The target is a MoaF-like domain-containing protein from Flammeovirgaceae: MNKKDLAGKTLVYAYDNGESYQLDFEEKLVKWTCIAGSAKGYSGTEIYDFAEVAPDILFVSWLEKSREVVSAVFNLNTMKVFCSYVYEMEKHQWEGKIISFSGR

The starting binder is an antibody Fv: VH: EVQLVESGGGLVQPGGSLRLSCAASGFDFDRGTTHWVRQAPGKGLEWVAGIYIQSGNSYYADSVKGRFTISADTSKNTAYLQMNSLRAEDTAVYYCARSLSIHVYKLHYWGQGTLVTVSS VL: DIQMTQSPSSLSASVGDRVTITCRASQDIDKYLAWYQQKPGKAPKLLISWASRLRSGVPSRFSGSGSGTDFTLTISSLQPEDFATYYCQQAKDISVTFGQGTKVEIK

Backbone model:
Amino acid sequence: MNKKDLAGKTLVYAYDNGESYQLDFEEKLVKWTCIAGSAKGYSGTEIYDFAEVAPDILFVSWLEKSREVVSAVFNLNTMKVFCSYVYEMEKHQWEGKIISFSGR
Amino acid sequence: EVQLVESGGGLVQPGGSLRLSCAASGFDFDRGTTHWVRQAPGKGLEWVAGIYIQSGNSYYADSVKGRFTISADTSKNTAYLQMNSLRAEDTAVYYCARSLSIHVYKLHYWGQGTLVTVSS
Amino acid sequence: DIQMTQSPSSLSASVGDRVTITCRASQDIDKYLAWYQQKPGKAPKLLISWASRLRSGVPSRFSGSGSGTDFTLTISSLQPEDFATYYCQQAKDISVTFGQGTKVEIK
Repeated sequence: MNKKDLAGKTLVYAYDNGESYQLDFEEKLVKWTCIAGSAKGYSGTEIYDFAEVAPDILFVSWLEKSREVVSAVFNLNTMKVFCSYVYEMEKHQWEGKIISFSGR
Repeated sequence: EVQLVESGGGLVQPGGSLRLSCAASGFDFDRGTTHWVRQAPGKGLEWVAGIYIQSGNSYYADSVKGRFTISADTSKNTAYLQMNSLRAEDTAVYYCARSLSIHVYKLHYWGQGTLVTVSS
Repeated sequence: DIQMTQSPSSLSASVGDRVTITCRASQDIDKYLAWYQQKPGKAPKLLISWASRLRSGVPSRFSGSGSGTDFTLTISSLQPEDFATYYCQQAKDISVTFGQGTKVEIK
């Protein structure tokens, strides 16, 4: 799977902290939306990097406007997500569950 | 250079209203969270309200729910605190403070504060 | 709400002393803990975030430790400019909360 195969697909996941997100993939851009939690309705659109690092294990990363670095692993075999979020040299690790991964 | 400048403080009678402003510059205003934190004379810091700038979702301390409203105007890079039904215990210096993240609520940037005095 | 309990409420110390301030959260906040310094008539300044990471420009005599519910701020050798009030703050929820503060006074 490459970025062309990812284009048009939607990924929904929820972190253990109660926040949920939707990623809408295009070939070069990803739109992220907070769909549950205190920041519900907050969104951004970013240039992303992608690799399928093993069968059905997706590595997605991007830089946000406030110089935040997001790196996430989506394991479609276990339906788990692991995220490293870096903001102002502080690294935060979050984990949770994949709810859906669907395409057009 | 990030700057936050509060204004609108003053003397007001109990039951009155006052609107505080926090003008922001030096960063992408649409990102992150803005907070109002107050400090009564000789007392500690008390969080009052917070807002996600882009989405407008707002949250309040129990002591001010129903009386205070936090808001933002992205066209003016300004956040507001509308304070209604003011009480003597609302007397404080009011600071605006900001995180540029929606995930981590460390308050990296602070204004100098504006004094609100509620007395007869 | 996550409640923050800070101890002591005040202390007296001399230049060169080691000072320790503790902070307890009412629930697990991981390392989402910040420390602030406030001098009279001034806004608070962020010293430490993520429990232990010094803000750029903060002297190395300041250190933070802890995770979960119990946290400590340490000043290894107190300087004249360190006489101030210190606050802990949980940074996990948008509804942030502060400890009641610790006033560090000259002995």

The site includes a stretch from Ser38 to Ser43, aromatic residues such as Tyr21, Tyr85 and Tyr87, and several glutamates. Target residues carry no prefix, while H: and L: mark the binder's heavy and light chains, each numbered sequentially. All structures and binding effects here are computed and await experimental testing. Each mutant is built on, and compared with, the best design so far, called the parent.

Does H:Gln54Tyr/H:Leu100Pro/H:Lys106Phe make the binder stick better? No, predicted binding is far worse. In the parent, H:Gln54 rests on Tyr42, the H:Leu100 backbone hydrogen-bonds to Ser66 and Tyr87, and H:Lys106 pairs with Glu90. Proline's rigidity or the lost charge may hurt, but the mutant cannot be placed reliably.

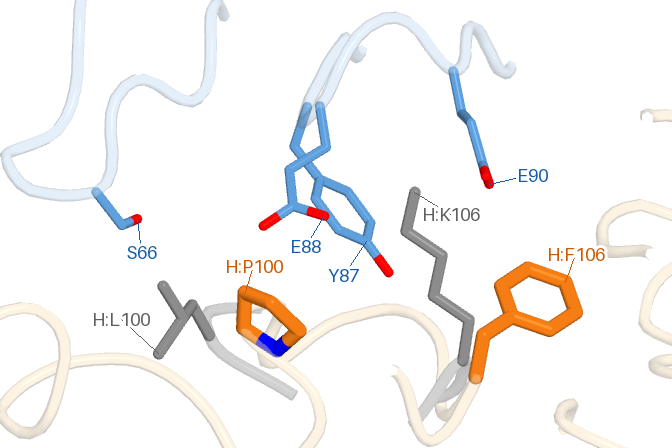
H:Leu100Pro/H:Lys106Phe near Ser66, Tyr87 and Glu90, with old side chains gray, new ones orange and target residues blue. Throughout, dashed lines are the polar contacts of just the one model drawn; the text follows the consensus of the predictions, so the two can differ.

What would you expect H:Ser55Thr/L:Lys31Asn to do to binding? Strengthen it, by prediction, so this becomes the parent. Threonine's extra methyl may improve the fit, as it touches Gly41 as well as Tyr42. L:Asn31 grazes His92, and L:Trp50 gains hydrogen bonds to Glu90 and His92. Either swap could be responsible.

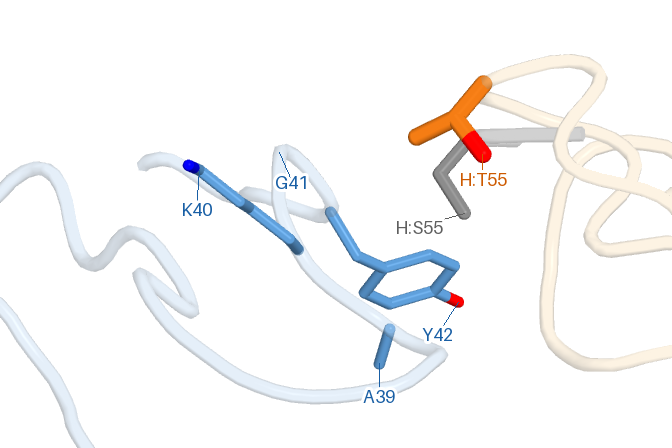
H:Ser55Thr beside Gly41 and Tyr42.

Is H:Tyr52Phe/H:Lys106Arg/L:Arg53Ile predicted to strengthen or weaken binding? To weaken it greatly. No dependable pose emerges, though phenylalanine lacks the hydroxyl that H:Tyr52 offers Ser38, and isoleucine cannot copy the hydrogen bond from L:Arg53 to the Met89 backbone.

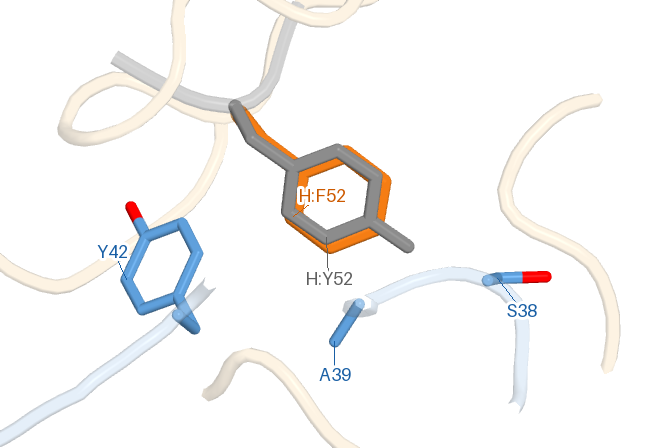
H:Tyr52Phe beside Ser38, Ala39 and Tyr42.

Is binding impaired by H:Tyr52Leu/H:Gln54Thr/L:Ser49Asn? Yes, severely, in the prediction. The original residues hydrogen-bond to Ser38, the Ser43 backbone and Glu90, respectively. Their replacements may miss those partners, but the new geometry is uncertain.

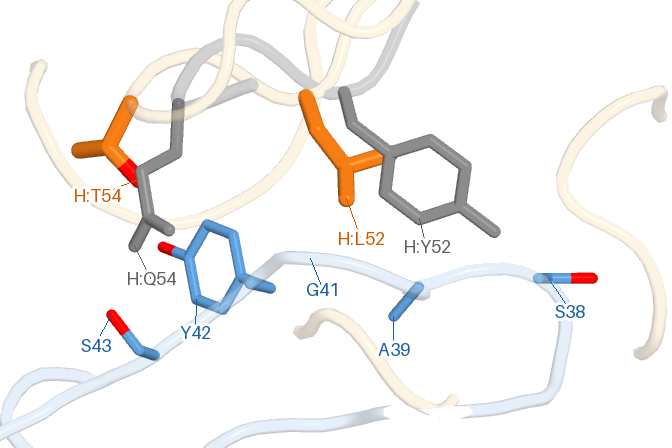
H:Tyr52Leu/H:Gln54Thr near Ser38, Tyr42 and Ser43.

Does H:Arg31His/H:Thr55Leu represent an improvement? No, a large predicted regression. The parent's H:Arg31 hydrogen-bonds to Tyr87 and the Ser66 backbone. Histidine may be too short, or leucine too bulky beside Gly41, although there is no trustworthy structure to check.

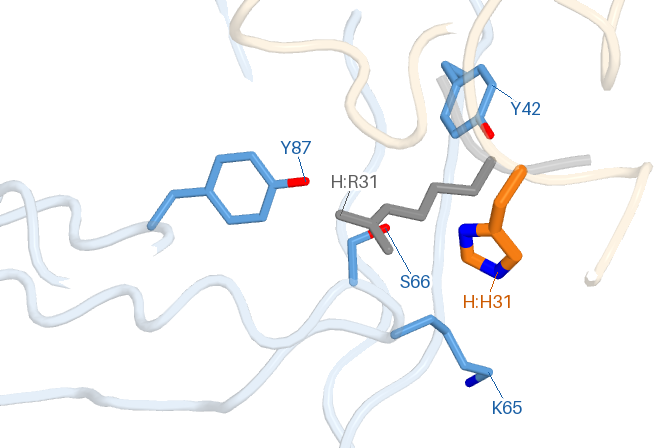
H:Arg31His near Lys65, Ser66 and Tyr87.

Is H:Asp28Met/H:Ile102Leu/H:Lys106Asn an upgrade? No, a steep predicted downgrade. Neutral asparagine cannot keep the salt bridges from H:Lys106 to Glu88 and Glu90, and leucine reshapes a side chain lying against Tyr42. Either could matter, but the mutant's placement is unresolved.

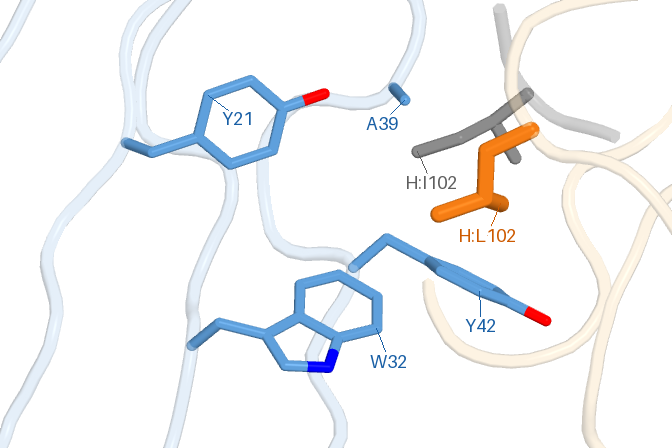
H:Ile102Leu among Tyr21, Trp32, Ala39 and Tyr42.

Does H:Tyr52Gln/L:Tyr32Asp tighten the binder's hold? No, modelled binding is much weaker. H:Tyr52 lies against Ser38 and Ala39, whereas L:Tyr32 only brushes Asn17 and Trp94. Losing these rings may cost packing, though the model settles on no pose.

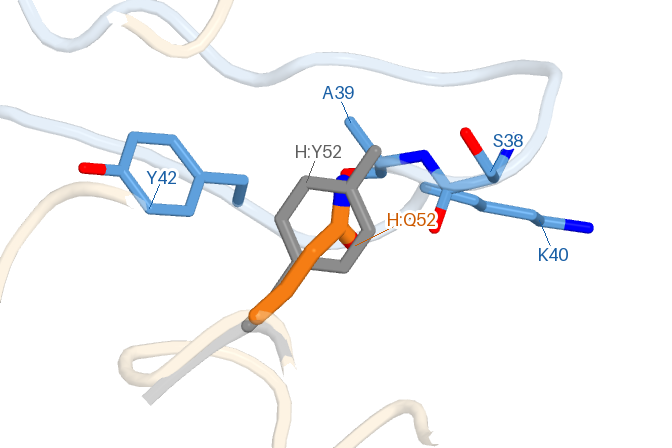
H:Tyr52Gln laid onto the parent's pose, near Ser38 and Ala39.

What, if anything, should H:Phe29Ser/H:His103Arg do to binding? It is expected to strengthen it, and both swaps carry forward. H:His103 hydrogen-bonds to Glu19 and Tyr21. Arginine keeps the Tyr21 bond and the packing against Tyr85 while adding salt bridges to Glu64 and Glu68, so a long, positive side chain seems to suit this acidic patch. Neither residue at H:29 steadily touches the target, but an indirect contribution remains possible.

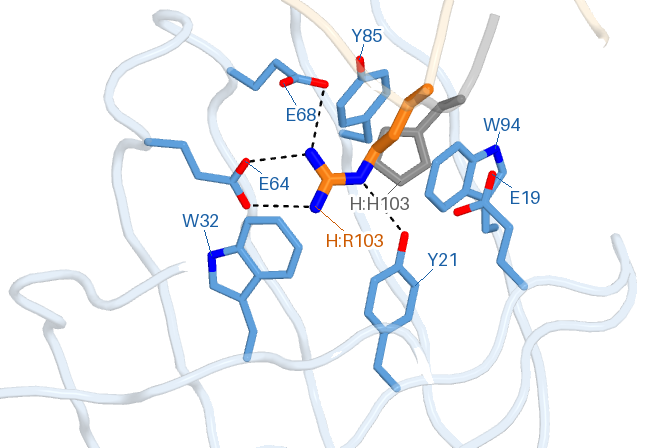
H:His103Arg among Glu19, Tyr21, Glu64, Glu68 and Tyr85.

Will H:Asp30Leu/H:Tyr52Leu/L:Asp30Tyr strengthen or weaken binding? It is predicted to weaken it sharply. H:Leu52 meets Tyr42 but gives up Ser38 and Ala39, while H:Asn57 and H:Tyr59 also lose contacts with Ser38. New packing of L:Tyr30 against Asn17 and Gly18 apparently cannot compensate.

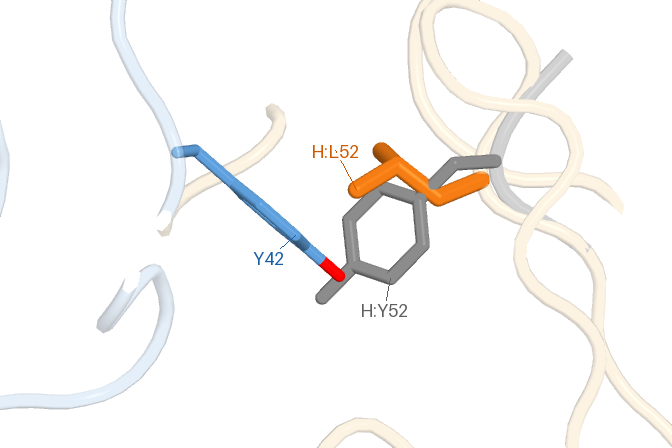
H:Tyr52Leu beside Tyr42, with the parent laid onto the new pose.

Does H:Arg31Tyr/H:Arg103Pro impair binding? Yes, computed binding suffers badly. The mutant has no convincing pose, but proline cannot bridge to Glu64 and Glu68 and may distort the loop. Tyrosine could also forfeit the bond from H:Arg31 to the Ser43 backbone.

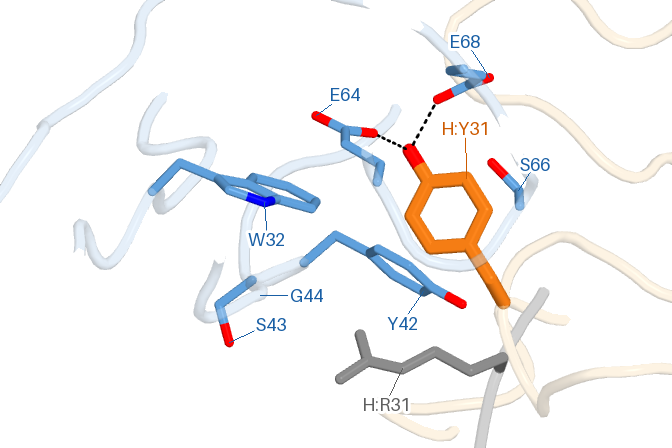
H:Arg31Tyr near Tyr42, Ser43 and Glu64.

Is H:Val104Ser/H:Lys106Tyr/L:Ile94Phe an improvement? Yes, a predicted improvement, and the new parent. The swapped residues' contacts do not explain it: packing against Tyr87 fades, the H:Lys106 salt bridge to Glu88 disappears, and L:94 still just skims Ser38. The benefit may lie elsewhere, as H:Arg103 now pairs with Glu19, H:Ile102 reaches Ala39 and H:His108 settles against Glu88.

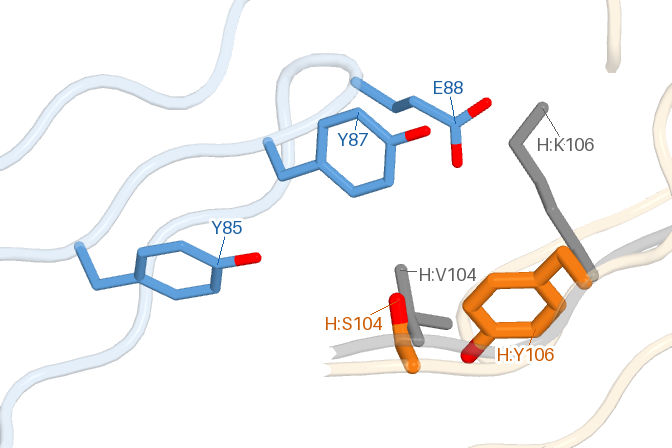
H:Val104Ser/H:Lys106Tyr near Tyr85, Tyr87 and Glu88.

Would H:Asn57Trp/H:Arg103Lys/L:Asp30Leu be an upgrade? No, a major computed downgrade. Lysine keeps the charge but lacks arginine's broad hydrogen-bonding tip, and tryptophan is unlikely to reproduce the bonds from H:Asn57 to the Ser38 and Lys40 backbone. Without a reliable pose, both explanations are tentative.

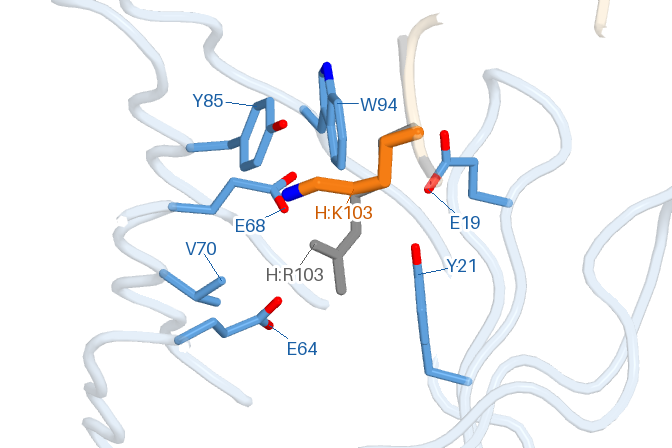
H:Arg103Lys laid onto the parent's pose, among Glu19, Glu64 and Glu68.

Does H:Ser101Leu/L:Phe94Leu help the binder stick? No, predicted binding falls a long way. H:Ser101 hydrogen-bonds to Glu68, whereas leucine presses a nonpolar group against that acidic residue, probably a poor exchange. H:Arg103 also loses its bridge to Glu19, although H:Arg31 gains bridges to Glu64 and Glu68. Contact at L:94 stays marginal.

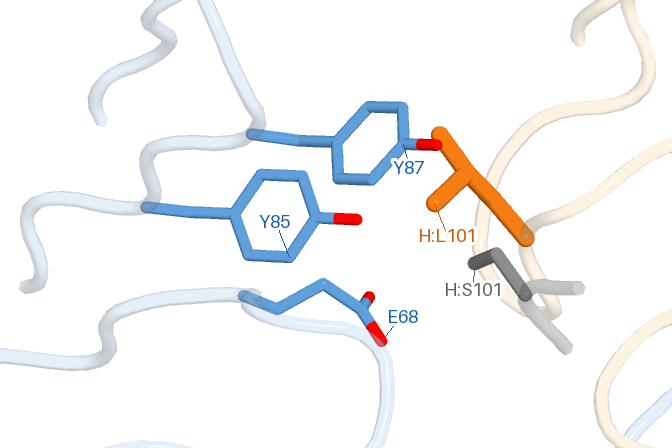
H:Ser101Leu beside Glu68, Tyr85 and Tyr87.

What would you expect from H:Gly32Pro/H:Tyr105Arg/L:Asp30Ile? Much weaker binding, the model predicts. The binder shifts, with H:Arg105 pairing with Glu19 and L:Ile30 touching Asp16. Meanwhile H:32 loses its backbone bond to Tyr42, and H:Arg103 loses its links to Glu19 and Tyr21. The new contacts seem to displace more valuable ones.

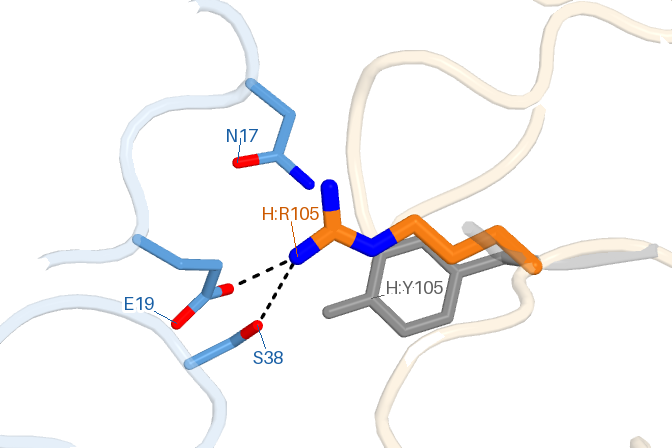
H:Tyr105Arg near Asn17, Glu19 and Ser38, with the parent laid onto the new pose.

Is H:Tyr52Phe/H:Leu100His predicted to bind more or less strongly? Far less strongly. Phenylalanine preserves the ring's packing but drops the Ser38 hydrogen bond, suggesting that the hydroxyl matters. However, histidine leans more fully on Tyr87, and the bridges from H:Arg103 to Glu19 and L:Arg55 to Glu88 vanish, so either swap could be at fault.

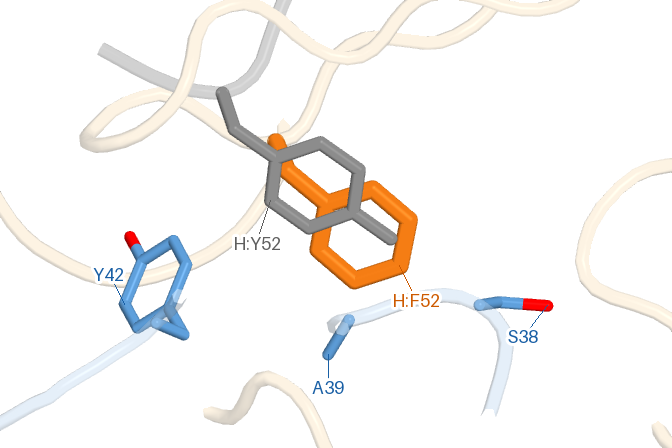
H:Tyr52Phe with Ser38, Ala39 and Tyr42.

Is binding harmed by H:Asn57Tyr/L:Trp50Arg? Yes, heavily, as modelled. Arginine might seem a natural partner for Glu90, but it removes the broad ring lying against Glu90 and His92. Tyrosine may also disrupt the hydrogen bonds of H:Asn57. Where this mutant sits is unclear.

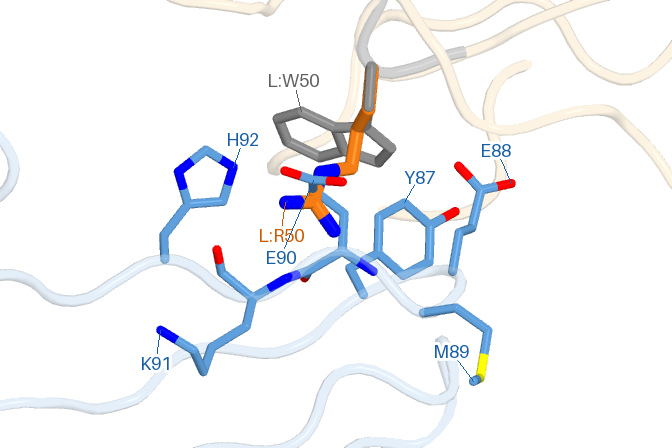
L:Trp50Arg laid onto the parent's pose, near Glu90 and His92.

Does H:Tyr52Arg/H:Thr55Leu/L:Phe94Trp improve on the parent? No, it is a severe predicted regression. H:Tyr52 and H:Thr55 together cover Ser38, Ala39, Gly41 and Tyr42. A flexible charge and a larger nonpolar group may spoil that fit, though no firm pose confirms it.

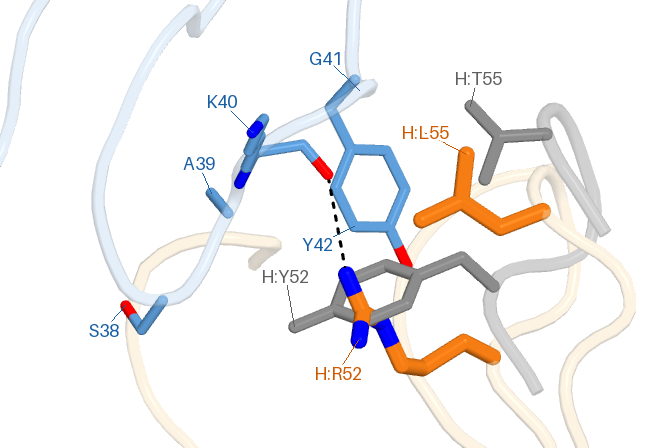
H:Tyr52Arg/H:Thr55Leu along Ser38 to Tyr42.

Is H:Tyr52His/H:Ser104Val an upgrade? No, a large predicted downgrade. The new contacts are uncertain. Valine occupies H:104 in earlier parents, so suspicion falls on the smaller histidine failing to reach Ser38, though valine's neighbours have since changed.

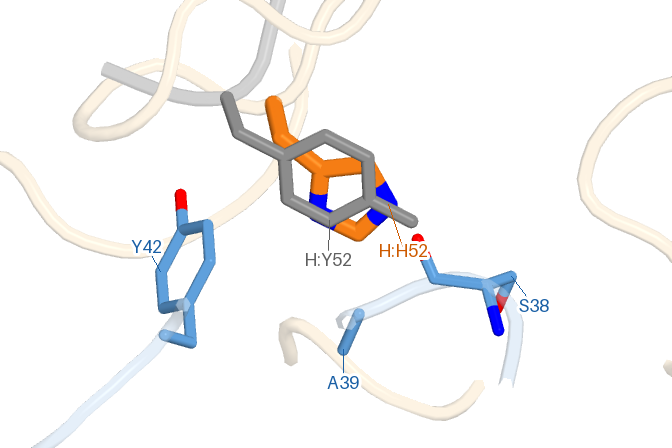
H:Tyr52His beside Ser38, Ala39 and Tyr42.

The best design carries H:Phe29Ser/H:Ser55Thr/H:His103Arg/H:Val104Ser/H:Lys106Tyr/L:Lys31Asn/L:Ile94Phe. It has a confidently modelled interface and is predicted to bind far better than the start: VH: EVQLVESGGGLVQPGGSLRLSCAASGFDSDRGTTHWVRQAPGKGLEWVAGIYIQTGNSYYADSVKGRFTISADTSKNTAYLQMNSLRAEDTAVYYCARSLSIRSYYLHYWGQGTLVTVSS VL: DIQMTQSPSSLSASVGDRVTITCRASQDIDNYLAWYQQKPGKAPKLLISWASRLRSGVPSRFSGSGSGTDFTLTISSLQPEDFATYYCQQAKDFSVTFGQGTKVEIK

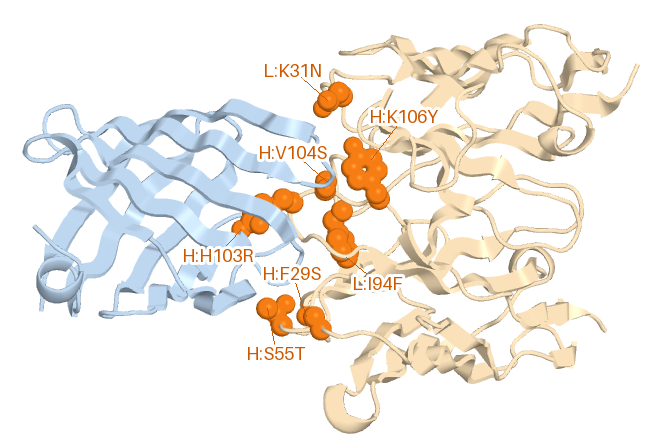
The final complex, with the target pale blue, the binder pale orange and side chains that differ from the start as orange spheres.

Because the swaps always come in groups, the preferences at each position are inferences. The predictions favor arginine at H:103, reaching Glu19, Glu64, Glu68 and Tyr21, with a small polar serine at H:101. Along Ser38 to Ser43, they favor close packing and hydrogen bonds from H:Gly32, H:Tyr52, H:Gln54, H:Thr55, H:Asn57 and H:Tyr59, backed by nonpolar H:Ile102. Around Glu88, Glu90 and His92, they favor the rings of L:Tyr32 and L:Trp50, polar L:Asn31 and H:His108, and positive L:Arg53 and L:Arg55. They argue against replacing H:Tyr52 or H:Arg103, putting bulky residues at H:55, H:57 or H:101, and introducing proline into the contacting loops.